User: How can a nanobody grip a site that mixes greasy side chains with lysines and exposed backbone? The target is a CHC2 zinc finger domain-containing protein from Mucilaginibacter.

Target: MTILAGVITANFYMSVTSSNLVNLAAKYMILKESRRSLRGQCPFHEDAGESLMISPDKNIFKCFGCGKEGGPAEFKFAIEQLNKA

Starting nanobody: QVQLVESGGGLVQAGGSLRLSCAASGFTVEDYMIAWYRQAPGKEREWVAAIPAGRLLTKYADSVKGRFTISRDNAKNTVYLQMNSLKPEDTAVYYCYVYDGGEYWGQGTQVTVSA

Predicted complex (target, then binder):
Amino acid sequence: MTILAGVITANFYMSVTSSNLVNLAAKYMILKESRRSLRGQCPFHEDAGESLMISPDKNIFKCFGCGKEGGPAEFKFAIEQLNKA
Amino acid sequence: QVQLVESGGGLVQAGGSLRLSCAASGFTVEDYMIAWYRQAPGKEREWVAAIPAGRLLTKYADSVKGRFTISRDNAKNTVYLQMNSLKPEDTAVYYCYVYDGGEYWGQGTQVTVSA
């Protein structure tokens, strides 16, 4: 399932397609719709599940596996640390 | 304008190999995640493999791990899917995909694996 597959409300569609965090995160991870949020395998730790969730309308993420959270700036910083390795 | 064009599909016997190409325009493949999906007749489109932006590790669906390899040639702005040890179950139309404020798909390339 892709980011927009199964999205049927205009409000949720607009929140996803206008989210800076979603556009950033989609460069590094597969995201899929889950109720009113997106989720996927966290890129910041060895994630056996889909522990990272994004709220597109709040423009925030949280990984329930490793605890990383924040907005686009925090996501970008965490990605940059991975790329420095 | 974002555009993706797949090629390299065909008919191959079980155990054989194919390499698919996804030529991209309108964006730089190094800066985006490119994914391969496939759709067999009567089934939903399913994710196969992804190559993230930058240096993050490639990812694969369990059904293709060890047999398929996704790679990127930044100079040609092209992503590849090397498919080895093909099985009849791999028969599908293969699509490449990118997200950039919306979803973009190629036209697809048919892969048919005969027993």

Expert: It has to cover nonpolar surface while leaving polar groups with partners. Every structure and binding outcome here comes from computation rather than measurement. Numbering is sequential along each chain, not by an antibody scheme.

At the start, binder M33 in CDR1 lies against target K27, M29 and I30. CDR2 covers target Y28, while binder Y99 in CDR3 rests among target I3, L4, V22 and A26. Each variant is compared with its parent, the best design so far.

User: Does binding get worse or better with A35P and G54N?

Expert: Worse, by prediction. Binder P35 in CDR1 presses on target I30 and binder N54 in CDR2 reaches target Y28. However, binder W47 leaves target I30, and binder R55 loses its backbone hydrogen bond to target N83, which may outweigh those gains.

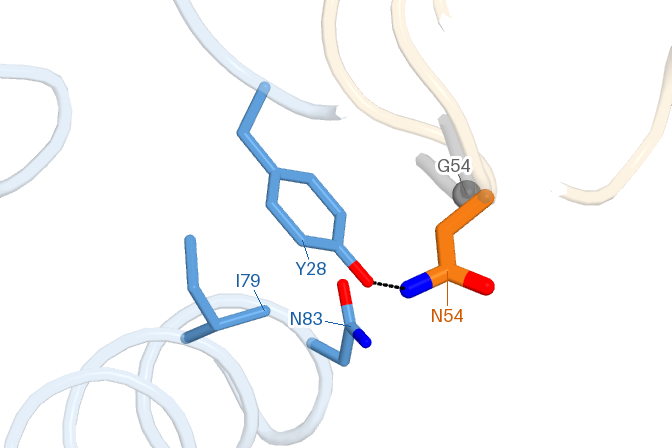
G54N beside target Y28, I79 and N83, with the old side chain gray, the new one orange and target residues blue. These views use one predicted model apiece and draw its polar contacts as dashes; the text goes by what most predictions agree on, which may be fewer bonds.

User: Is the A35V, P52S, Y97L variant likely to gain or lose affinity?

Expert: It is predicted to lose a great deal. No reliable pose emerges, so the cause is uncertain, but the changes replace CDR2's proline against target Y28 and CDR3's tyrosine against target T2.

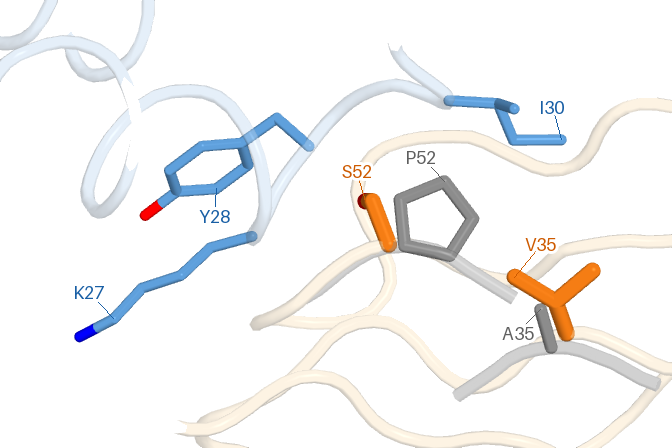
P52S and A35V near target K27, Y28 and I30.

User: Is the D31E, Y32L, Y99D variant worse than the parent?

Expert: Yes, predicted binding is far worse, with no dependable placement. In the parent, binder Y32 leans on target K27 and binder Y99 fills a nonpolar patch, where burying a charged aspartate would probably be costly.

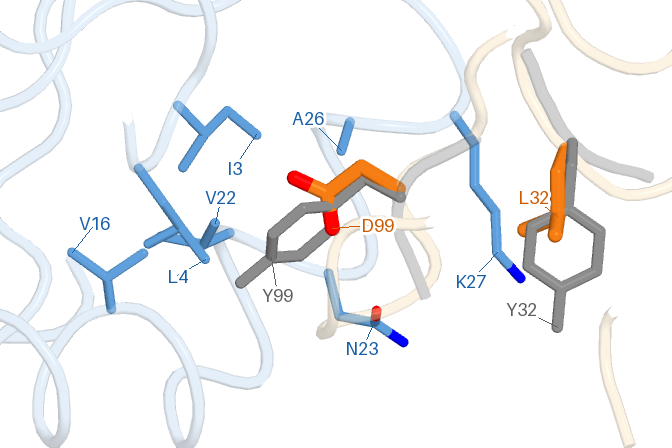
Y99D and Y32L laid onto the parent's pose, near target V22, A26 and K27.

User: Does binding to the target get worse or better with the A50V, K59T variant?

Expert: Much worse, the prediction says, and no convincing complex forms. In the parent's CDR2, A50 sits against target I30, while K59 only grazes target Q41. A branched valine may crowd that isoleucine, though neither change is tested alone.

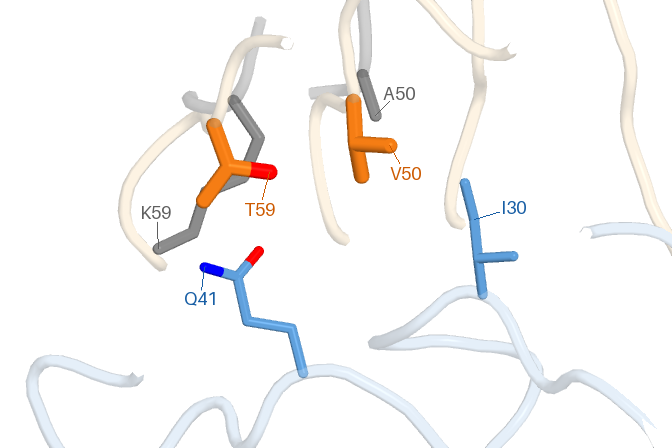
A50V and K59T with target I30 and Q41.

User: Assess whether the K59M, Y99G, D100E variant is likely to gain or lose affinity.

Expert: A large loss is expected, and the pose is unresolved. Binder K59 and D100 are peripheral in the parent, so the likelier cause is glycine removing the whole ring that covers target V22 and A26.

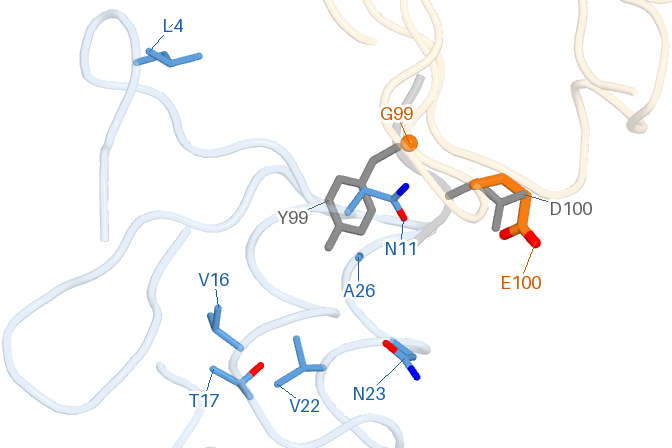
Y99G and D100E near target V22, N23 and A26.

User: Does the M33R, K59D, Y99Q variant bind worse than the parent?

Expert: Yes, far worse in the prediction, without a trustworthy pose. Binder M33 and Y99 both pack against the target, and charged arginine and polar glutamine plausibly suit those surfaces poorly.

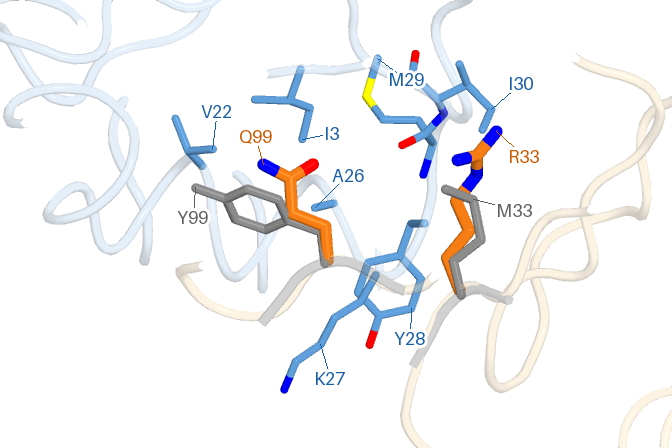
Y99Q and M33R laid onto the parent's pose, near target V22, K27 and I30.

User: Is binding worse or better with L57P, Y99F and D100Y?

Expert: It is predicted to be better, and all three carry forward. Without the hydroxyl, binder F99 gives up a hydrogen bond to target V16's backbone, but its ring nestles among target I3, V16, T17, V22, N23 and A26. Binder position 57 still makes no lasting contact and position 100 only brushes target N23. That suggests the phenylalanine helps, without isolating it.

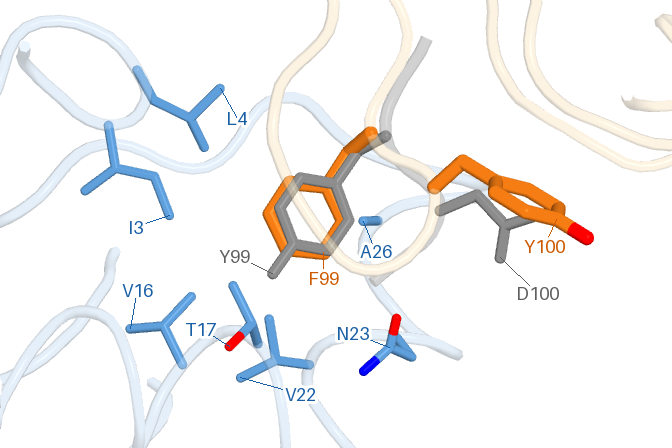
Y99F and D100Y among target V16, T17, V22 and N23.

User: Is the M33A, I34V variant likely to gain or lose affinity?

Expert: A gain is predicted, and both changes join the parent. Binder A33 keeps contact with target M29 and I30, adds Y28, and forms backbone-to-backbone hydrogen bonds with target A26 and K27. Binder V34 just grazes target I30. Trimming these side chains may let CDR1 settle closer.

The pose also shifts. Binder A35 and Y97 meet target I30 as binder W47 leaves it, binder Y32 adds target A26, and binder F99 now lies against target V16, V22, L31 and L38.

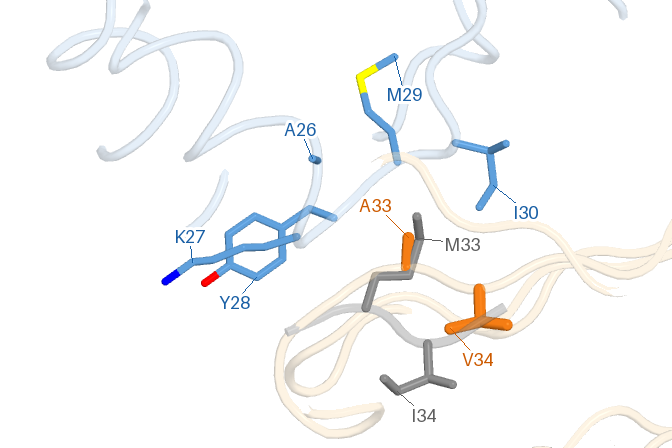
M33A and I34V along target A26 to I30.

User: Is the Y32N, G54D, K59M variant worse than this new parent?

Expert: Yes, computed binding is far worse. Binder N32 hardly reaches target A26 and K27, which the tyrosine covers, and binder D54 and M59 offer little contact. Binder A33 also loses target I30, and binder R55 its bond to target N83, suggesting both loops loosen.

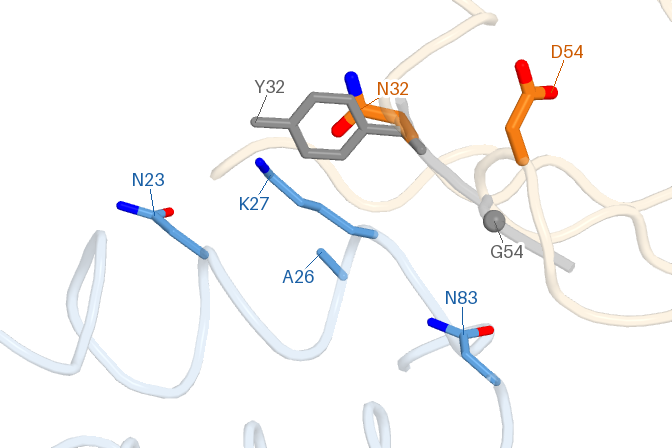
Y32N and G54D with target A26, K27 and N83.

User: Does binding improve or worsen with L56I, Y97F and E103V?

Expert: It is predicted to worsen. Binder I56 keeps target Y28 but trades target L82 for P43. In CDR3, F97 and V103 cannot make their predecessors' hydrogen bonds to the backbone of target L31 and E33. Removing the like-charge pairing of binder E103 with target E33 apparently does not compensate.

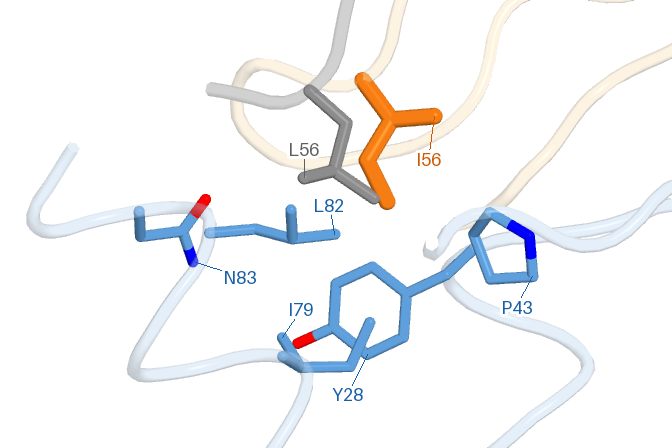
L56I among target Y28, P43 and L82.

User: Would L56A with Y97F gain or lose affinity?

Expert: Lose, according to the prediction. Binder A56 no longer reaches target Y28 or L82. Binder F97 still covers target I30 and K32 but lacks the hydroxyl that bonds to target L31. Either loss could matter.

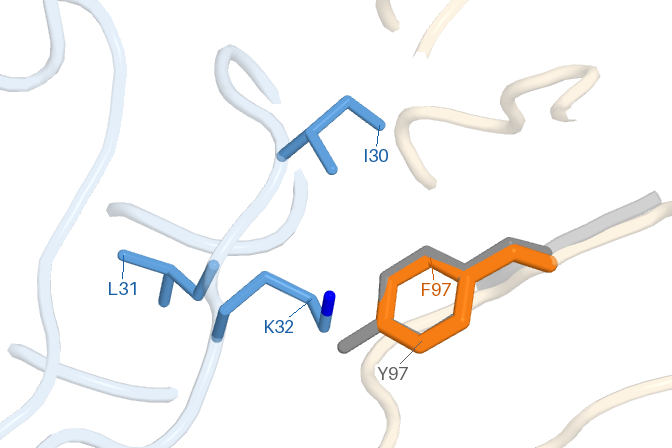
Y97F beside target I30, L31 and K32.

User: Is the R55H, L56G, G101N variant worse than the parent?

Expert: Yes, by a wide predicted margin. CDR2 loses its hydrogen bond to target N83 and its leucine against target Y28 and L82, and binder A53 also slips off that tyrosine. Binder N101 in CDR3 picks up target T17, seemingly a poor exchange.

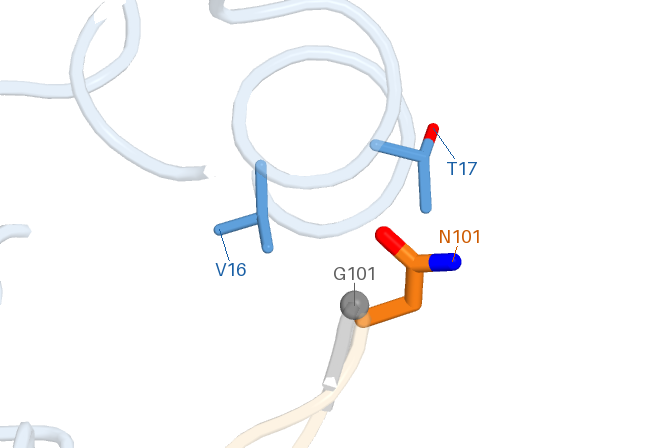
G101N near target V16 and T17.

User: Does binding get worse or better with A33L, F99W and G101M?

Expert: Most likely neither: predicted binding is about level, so the parent stays. Binder L33 keeps the backbone bond to target K27 but not A26. Binder W99 spreads over target I3, L4, V16, T17, V22 and A26 and hydrogen-bonds to target N23, while binder M101 makes only glancing contact. The pose shifts, moving binder Y97 from target I30 to T2, and gains and losses appear to cancel.

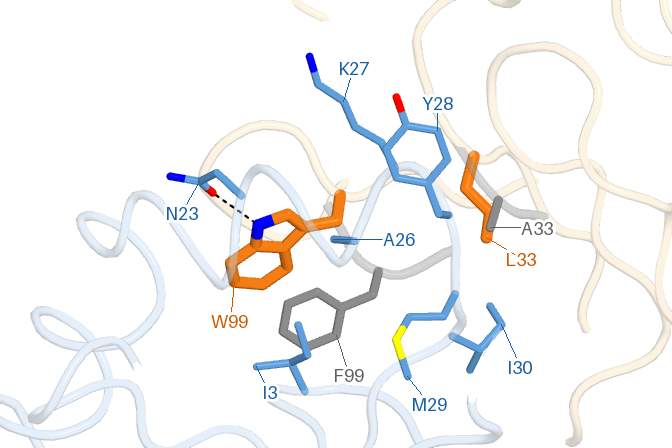
F99W and A33L with target I3, N23, K27 and I30.

User: Should the D31L, G54S, Y97I variant gain or lose affinity?

Expert: It is expected to lose heavily. Binder I97 keeps target I30 but loses target K32 and the bond to target L31. Binder A33 and A50 come off target I30, and binder Y32 off target K27. This widespread loosening probably outweighs binder S54 reaching target Y28, while binder L31 stays marginal.

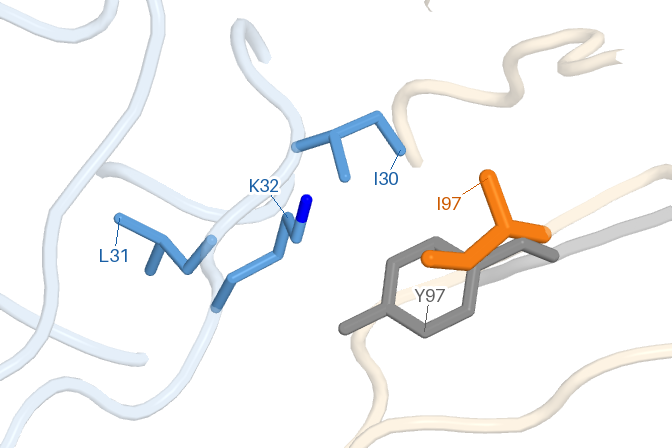
Y97I beside target I30, L31 and K32.

User: Does the A35K, G54I variant bind worse than the parent?

Expert: Yes, far worse by prediction, with no credible pose. Binder A35 sits against target I30 in the parent, where a long, charged lysine probably finds neither room nor a partner.

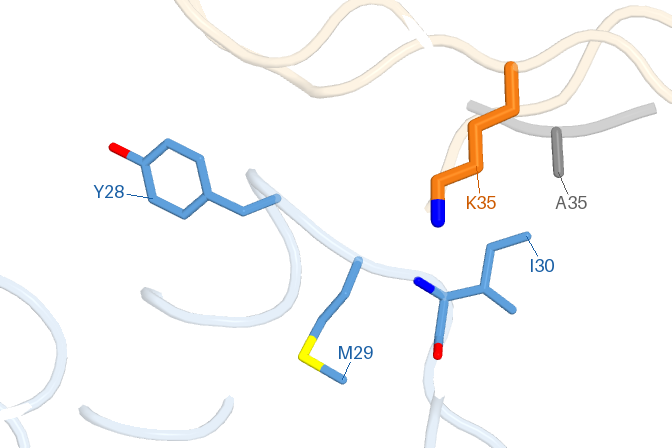
A35K near target Y28, M29 and I30.

User: Does binding get worse or better with G54L and G101H?

Expert: Worse, as modelled. Binder H101 only skims the target. Binder L54 gains target Y28, but binder R55 loses its backbone bond to target N83, perhaps because glycine allows a loop shape that favors it.

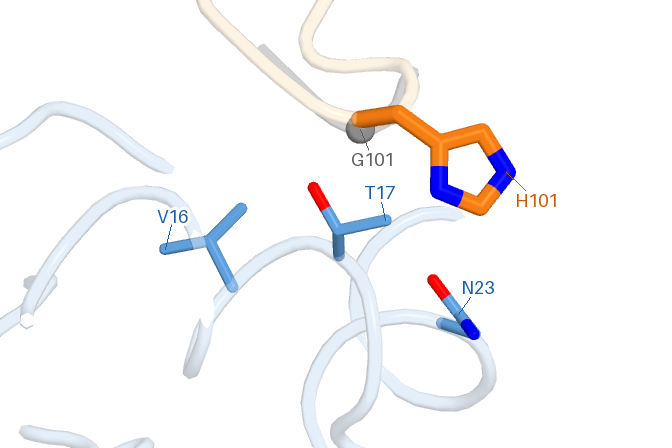
G101H near target V16, T17 and N23.

User: Which design comes out best overall?

Expert: The one carrying M33A, I34V, L57P, Y99F and D100Y. It is predicted to bind better than the start, with a confidently modelled interface.

Its sequence: QVQLVESGGGLVQAGGSLRLSCAASGFTVEDYAVAWYRQAPGKEREWVAAIPAGRLPTKYADSVKGRFTISRDNAKNTVYLQMNSLKPEDTAVYYCYVFYGGEYWGQGTQVTVSA

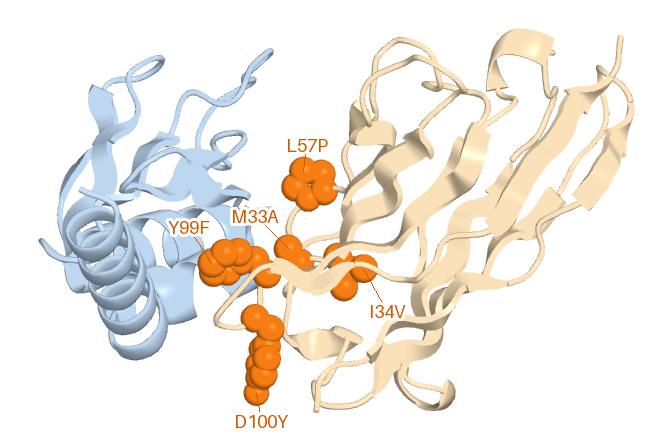
The final complex, target pale blue and binder pale orange, with side chains that differ from the start as orange spheres.

User: What does this target want from a binder?

Expert: The predictions favor a close fit along target A26 to I30, with binder A33 and A53 supplying backbone hydrogen bonds and small binder A35 and A50 against target I30. They favor binder Y32 over target K27, nonpolar binder P52 and L56 around target Y28, and glycine at binder position 54.

In CDR3, they favor tyrosine at 97, whose hydroxyl can reach target L31's backbone, and an aromatic ring at 99 on the patch around target V16 and V22. Tryptophan there is tolerated alongside binder L33 and M101.

Since the changes come in groups, each preference is an inference. The predictions argue against putting charge or bulk at binder 35, enlarging 50, shortening 56, or removing the rings at 32, 97 and 99.